# Minibinder variants against a Mesorhizobium DUF551 domain-containing protein

Target, the DUF551 domain-containing protein: MPLRLVIENATAEELARGVAAAEAVFESSEISCEDAMSGLLAVELWDMKGFPEDAEPSEEQDAAATVWFKAERAACEACCAGWPEDKVVRAHRVLGIGPVEPKVKTANLATWPDRQRRYREIIKRLETATGPDRQLDIDICYVMGWVNEPGTPEEAAELGLPYLTGNLAEVAAITEKSLQGWTIEIDQNLCDARVIEPERDEDNDDHMSVAAWRCPDGYLHMEKPPANTAIALTLAAMRLQADSFLPQAW

Starting binder: MRILRDEFGNRYEVDTELELIQPDGEVVTVDIDAKSPREYILAVYLLGEKGYRFTESAAEKLEEFAEMAEDNGDYRSASRLEFFISRFR

Here is the predicted structure of the unmutated complex.
């Protein structure tokens, strides 16, 4: 199967250089890209909690995984040759195996920085909302990838899109389904909401929680509470969604 | 059908029941018990390494998953699924 390289902001010519460099690593190592990928997957299986099989990778599988990392590094160095250092450091990079066909898409939510920016924009709109806002519901569904393009309230009604700013029960149902095992706390008096990480083990004192506006350490995300409890829970979920170091809410 | 979430927050509506060919040649339905696309993908890989093979129905479901991953910008998952379909069919 052909190699596939994806590097943010790379031209086709730069990507071709990267692929050629990766191919040279596999050739010189006398390990196929398929065998190297299998070694990588064995290492990832070992690192993942919750799997019933705990087979430690063999020395051969570890060596194959090392070849994959070498190939990926070589691809990135060749592709990014001549780039400013700060551009190289921040570039999102993926070496893979698969068809080399141009992807034709209408919406590009492909990179984490673009998604994080859009989540933060949604958070600002939720913080300033004065009540249920159907266009905001639609825009959130679009940013989440639940619909392919932004629409009108009439189109949203036809699609049955959830009332994320107006119906607490719908937001709670979505959140419970997506965050299985997490606790959802609603404080109607303070108009606040929290999503609280399940207990992972007895030695972990850092139980993660995300609040709409009142953090457990006393920090306030907002000077005033959210407009209603549906917005509060949606805010808590979107704050979790926007944090690259936390599990995704939705 | 289940909803799985990736590390970027994308939702996948996935048919977790796969018709697989056991090492002895018998076709069985396996329900993939996974909390995330990454867990799903690794569980499928483990089955292939244990000698399971994909029926045409299972391969079609995995191709649909790969397409969703591609649409969501998860090129790593898409590439792995294409690799599995090629390797374990």
């Amino acid at each position: 199967m052909p190699l596939r390289l994806v590097i943010e902001n790379a031209t086709a010519e730069e990507l071709a250089r990267g692929v050629a460099a990766a191919e040279a690593v596999f050739e010189s190592s006398e390990i196929s890209c398929e065998d190297a990928m299998s070694g990588l997957l064995a290492v990832e299986l070992w690192d993942m909690k919750g799997f019933p099989e705990d087979a430690e990778p063999s020395e051969e599988q570890d060596a194959a995984a090392t070849v994959w990392f070498k190939a990926e590094r070589a691809a990135c160095e060749a592709c990014c040759a001549g780039w400013p250092e700060d551009k190289v450091v921040r570039a999102h990079r993926v070496l893979g195996i698969g068809p080399v066909e141009p992807k034709v898409k209408t919406a590009n939510l492909a990179t984490w920085p673009d998604r994080q920016r859009r989540y933060r924009e949604i958070i600002k709109r939720l913080e300033t909302a004065t009540g249920p806002d159907r266009q905001l519901d639609i825009d959130i569904c679009y940013v989440m990838g639940w619909v392919n393009e932004p629409g009108t309230p009439e189109e949203a009604a036809e699609l049955g899109l959830p009332y994320l700013t107006g119906n607490l029960a719908e937001v709670a149902a979505i959140t419970e389904k997506s965050l299985q095992g997490w606790t959802i706390e609603i404080d109607q008096n303070l108009c606040d909401a929290r999503v609280i990480e399940p207990e992972r083990d007895e030695d972990n004192d850092d139980h993660m929680s995300v609040a709409a506006w009142r953090c457990p350490d006393g920090y306030l995300h907002m000077e005033k509470p959210p407009a209603n409890t549906a917005i509060a829970l949606t805010l808590a979920a979107m704050r979790l969604q926007a944090d690259s170091f936390l599990p995704q809410a939705w | 059908m289940r909803i799985l979430r990736d590390e970027f927050g994308n939702r996948y509506e996935v048919d977790t029941e796969l018709e697989l060919i056991q090492p002895d040649g018998e076709v069985v339905t396996v329900d993939i018990d996974a909390k995330s696309p990454r867990e799903y993908i690794l569980a499928v890989y483990l089955l292939g390494e244990k000698g399971y093979r994909f029926t045409e129905s299972a391969a079609e479901k995995l191709e649909e998953f790969a397409e969703m991953a591609e649409d969501n910008g998860d090129y790593r998952s898409a590439s792995r699924l294409e690799f599995f379909i090629s390797r374990f069919r």

All structures and binding effects described here are computed predictions, not measurements.

Step 1. The binder mutations R5V, E7R, Y45F and E82S give a large predicted gain in affinity, and this variant becomes the parent, the design that later steps build on. In helix 1, Y45 hydrogen bonds to the backbone of target S38 and rests on L41. F45 gives up that bond but lies against target S38, L41 and A42, suggesting that a plain aromatic ring suits this largely nonpolar patch. Loop residue R7 engages target W112 more fully than E7, while V5 loses target Q248 and W250, and S82 only grazes target P99. The binder also shifts, so no single mutation can take the credit.

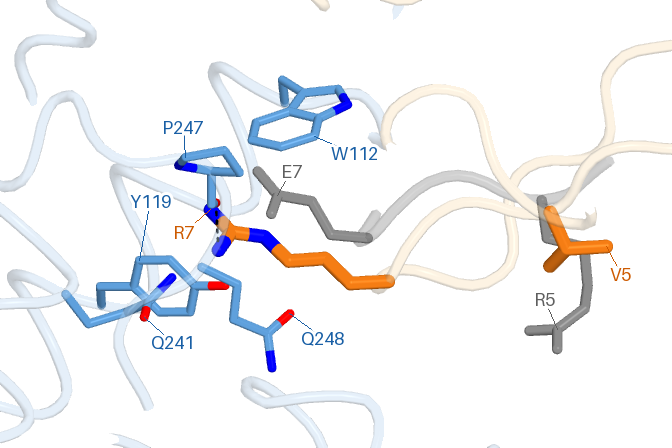
E7R and R5V near target W112, Y119 and Q248, with old side chains gray, new ones orange and target residues blue. The close-ups each come from a single predicted structure, whose polar contacts are dashed; the text goes by what most predictions agree on, which may be fewer bonds.

Step 2. R7N with L42R is expected to reduce affinity sharply, and the parent stays. In the parent, R7 lies on target W112, and L42 in helix 1 sits among target E44, L45 and M48. The variant cannot be placed reliably, but a charge is plausibly a poor match for that leucine and methionine.

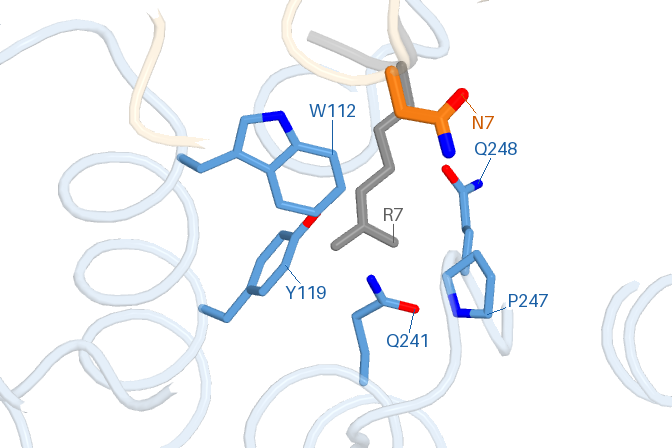
R7N beside target W112, Y119 and Q241.

Step 3. A43L and G73D leave predicted affinity about level, and neither is kept. Loop residue D73 forms a salt bridge with target K105, but L43 loses the alanine's contact with target F51. As the binder shifts, its R38 pairs with target D47 and its F8 leaves target R115. The new and lost contacts may cancel.

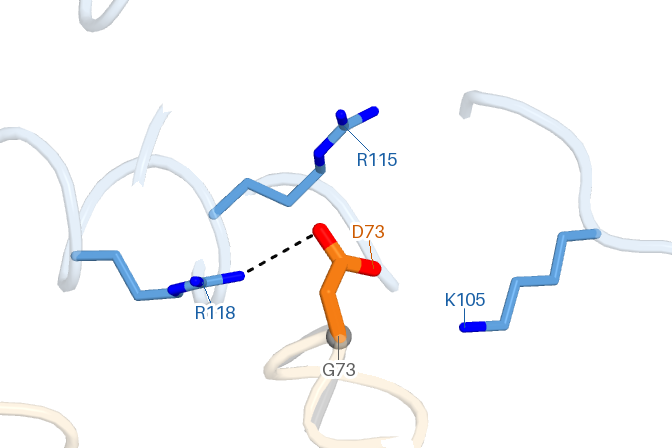
G73D with target K105, R115 and R118.

Step 4. Pairing F8L with L42R brings a large predicted loss, so the parent stands. Its loop residue F8 nestles against target W112, R115 and Y119, a natural setting for an aromatic ring. The variant has no trustworthy pose, though the mutation shared with step 2 casts suspicion on L42R.

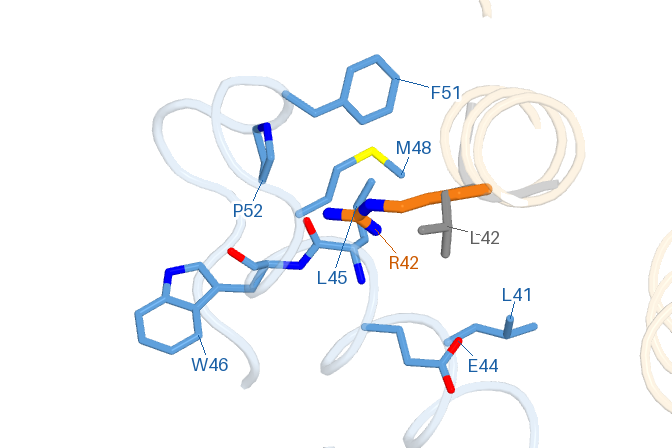
L42R among target L41, E44, L45 and M48.

Step 5. S82E and F84L, both in helix 3, are expected to enhance affinity, and the variant is the new parent. The restored E82 reaches target V100, whereas L84 makes less contact with target L41 than the phenylalanine does. In the adjusted pose, binder F83 adds contact with target S38, and binder R87 forms a salt bridge with target D35. The benefit may come from this reseating of the helix, but the two mutations are not separated.

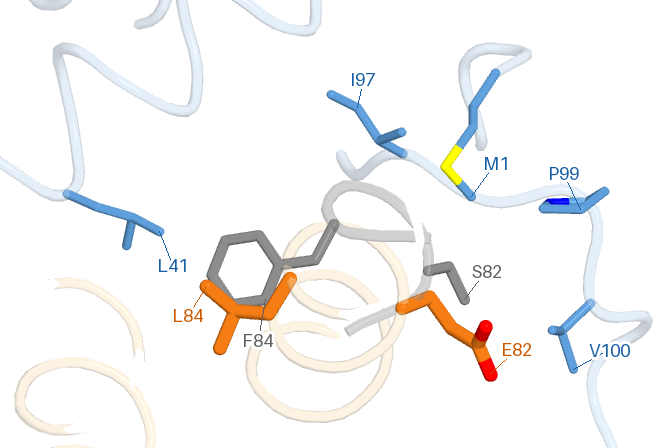
S82E and F84L near target L41, P99 and V100.

Step 6. N10I, R38W, F45L and G73L produce a large predicted loss and are dropped. W38 adds contact with target E44, L73 meets target T111 and W112, and I10 only skims the surface. L45, however, keeps just target L41, losing S38 and A42. Removing the ring is a plausible cause, although the bulkier residues at binder positions 38 and 73 could contribute.

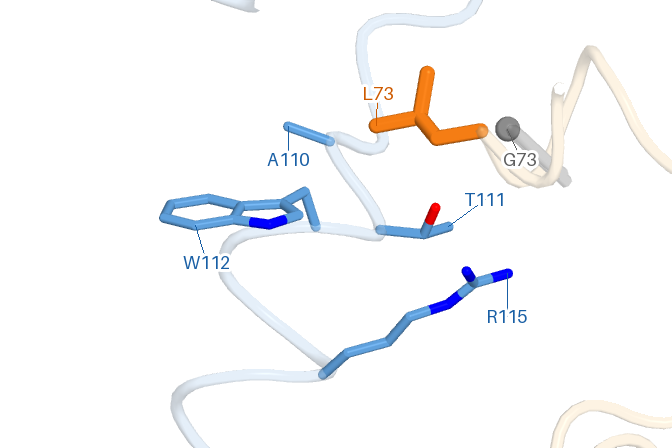
G73L beside target T111, W112 and R115.

Step 7. With R11G and L42D, predicted affinity falls steeply, and the parent is retained. Its R11 has no stable target contact, while its L42 touches target L41, E44, L45 and M48. No dependable pose emerges, but aspartate would remove nonpolar packing and bring a negative charge near target E44. Glycine might also loosen the binder's second strand.

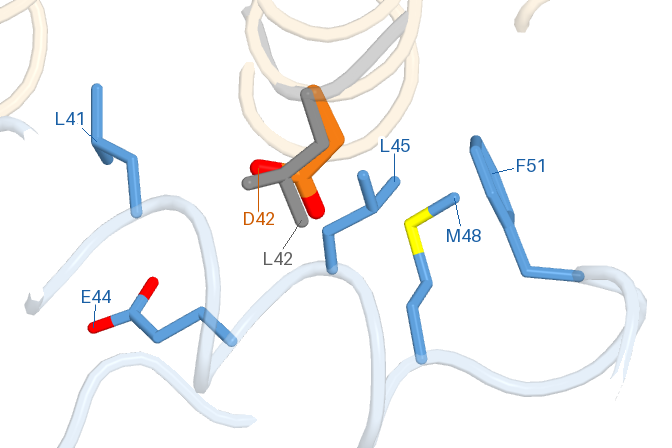
L42D with target L41, E44, L45 and M48.

Step 8. D6I, E70R, D74N and S86L are expected to reduce affinity greatly, and none carries forward. In helix 2, E70 forms a salt bridge with target R4, whereas R70 sets a like charge beside it. N74 picks up target P247, L86 stays on target M1, and I6 remains off the interface. Repulsion may matter, but the binder also moves, separating its F8 from target R115 and its S79 from target G96.

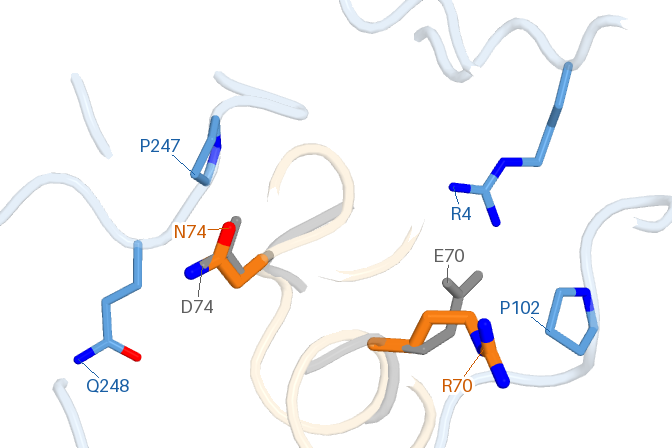
E70R and D74N near target R4, P102 and P247.

Step 9. The set F8R, E67Q, G73S and S79Q yields a predicted loss, leaving the parent in place. R8 abandons the target's W112, R115 and Y119 cluster, and Q67 loses the salt bridge to target K103. Q79 trades the serine's hydrogen bond to the backbone of target I97 for contact with target R4 and M37, while S73 makes no lasting contact. Any of these lost interactions could contribute.

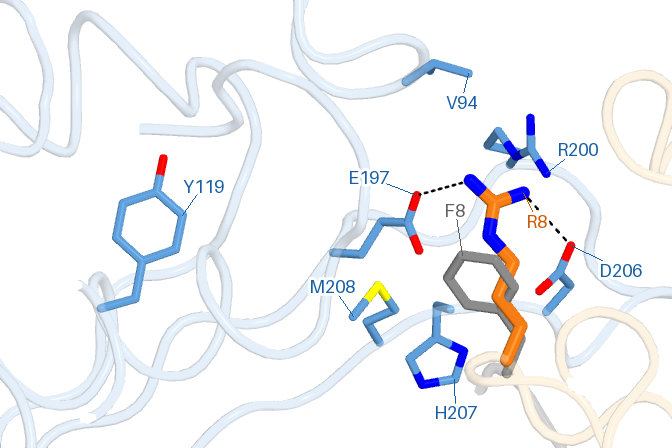
F8R with target Y119, E197 and M208.

Step 10. E70R and R76E make little difference to predicted affinity and are not adopted. The salt bridges from binder E70 to target R4 and from binder R76 to target E72 both disappear, and E76 rests on target V94. Neither pair appears essential, which argues against blaming step 8 on E70R alone.

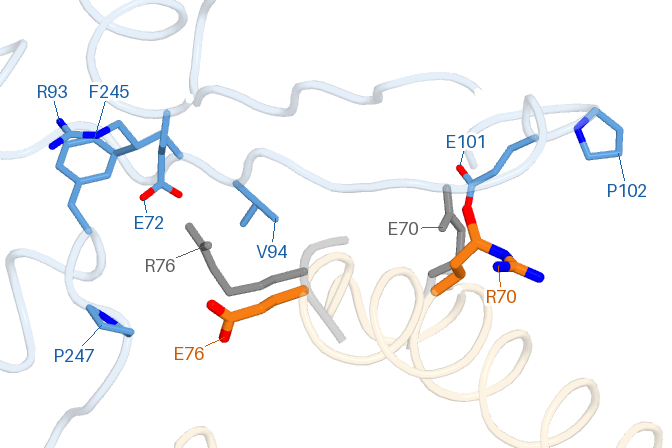
R76E and E70R near target E72, V94 and E101.

Step 11. E82D plus F83A is expected to reduce affinity, so the parent remains. F83 spans target E34, M37, S38 and L41, whereas alanine merely brushes target M37 and I97. The shorter D82 also loses target V100. Stripping the ring from such a broad patch seems the likelier cost.

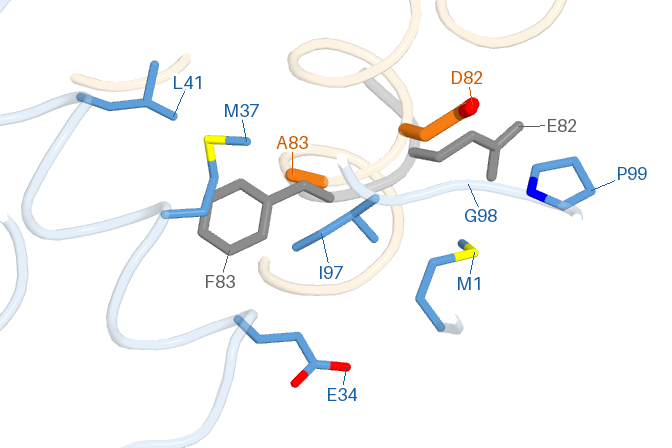
F83A and E82D beside target E34, M37, L41 and P99.

Step 12. Combining F8W, L42R, E70M and D71N gives a large predicted loss, and the variant is set aside. W8 preserves the contacts of F8, M70 touches target R4 without a salt bridge, and N71 stays peripheral. In a shifted pose, R42 keeps target L45 and M48 but loses L41 and E44. Every variant with a charge at binder position 42 fares far worse than its parent, which implicates that site, although it never changes alone.

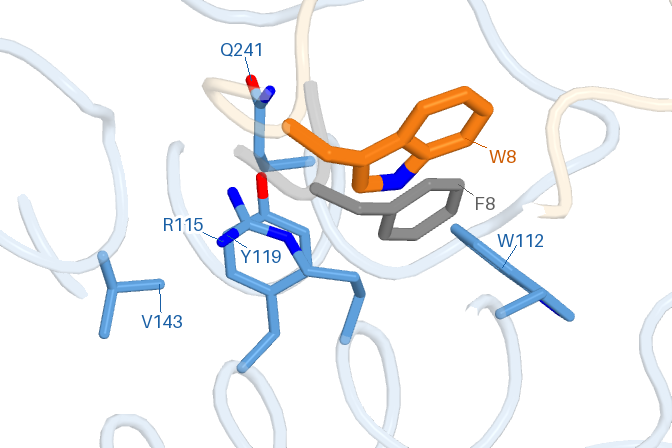
F8W with target W112, R115 and Y119.

Step 13. F8E, E70R, D71E and F83V lower predicted affinity and are discarded. Of the target residues that the two phenylalanines cover, E8 retains only W112 and V83 only M37. R70 loses the salt bridge to target R4, and E71 makes no stable contact. Given step 10, reduced aromatic packing is a more persuasive explanation than the missing bridge.

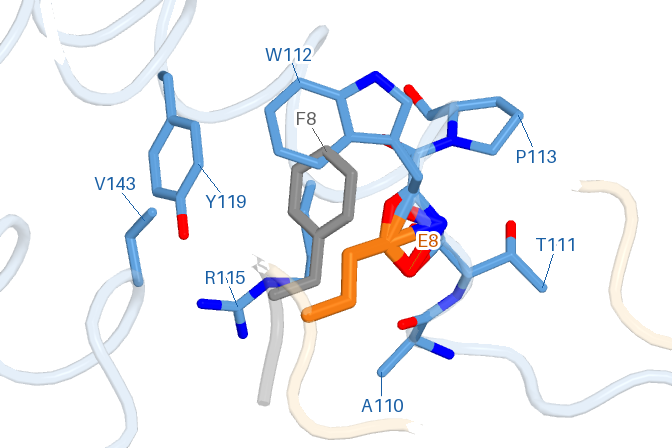
F8E near target W112, R115 and Y119.

Step 14. For V5Y, E39W, F45L and R87T, the result is a large predicted loss, and the parent holds. Its V5 and E39 hardly engage the target, but its F45 covers target S38, L41 and A42, and its R87 pairs with target D35. The variant's placement is too uncertain for contacts to explain the outcome, though F45L echoes step 6.

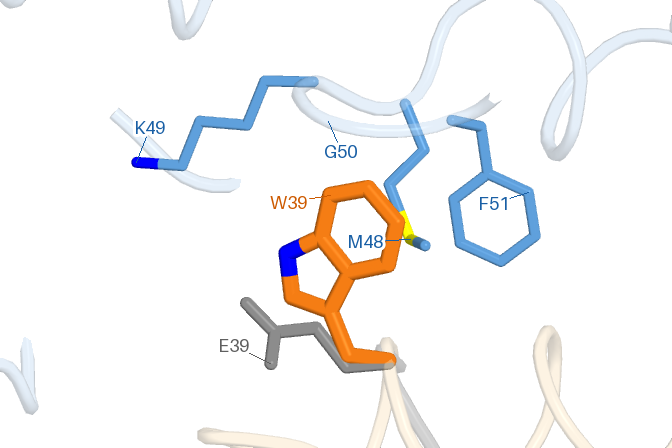
E39W beside target M48, K49 and F51.

Step 15. R7L and E82D are expected to leave affinity essentially unchanged, and the parent is kept. L7 lies against target Q241 and Q248 and makes a backbone hydrogen bond to target Y119. D82 exchanges target V100 for a salt bridge with target K103. The apparent tolerance of E82D supports F83A as the main liability in step 11.

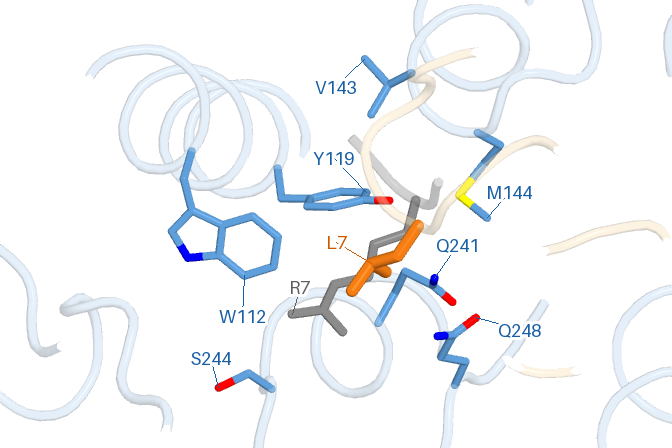
R7L with target Y119, Q241 and Q248.

The best design overall comes from step 5, with a large predicted gain over the start and a confidently modelled interface. It carries R5V, E7R, Y45F and F84L, with position 82 back at glutamate.

Final binder: MRILVDRFGNRYEVDTELELIQPDGEVVTVDIDAKSPREYILAVFLLGEKGYRFTESAAEKLEEFAEMAEDNGDYRSASRLEFLISRFR

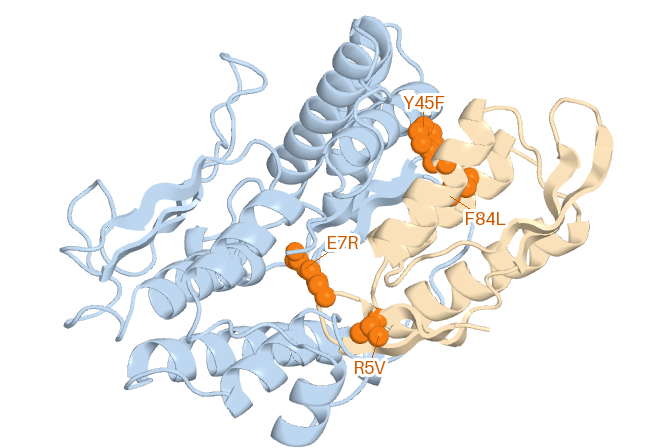
The final complex, with the target pale blue, the binder pale orange and side chains that differ from the start as orange spheres.

The predictions favor a binder that covers the target helix from E34 to M48 with nonpolar side chains: leucine at binder position 42 and phenylalanine at 45 and 83. They also favor an aromatic ring at binder position 8, against target W112, R115 and Y119. Around these anchors, the best design uses a small hydrogen-bonding serine at 79, and pairs its E67 with target K103 and its R87 with target D35. Binder positions 7, 70, 76 and 82 appear more forgiving, and an extra salt bridge does not guarantee a predicted gain. Since mutations always come in groups, these preferences are inferences. The changes most consistently tied to predicted losses, and so best avoided, are a charge at 42, smaller aliphatic residues at 45 or 83, and removal of the ring at 8.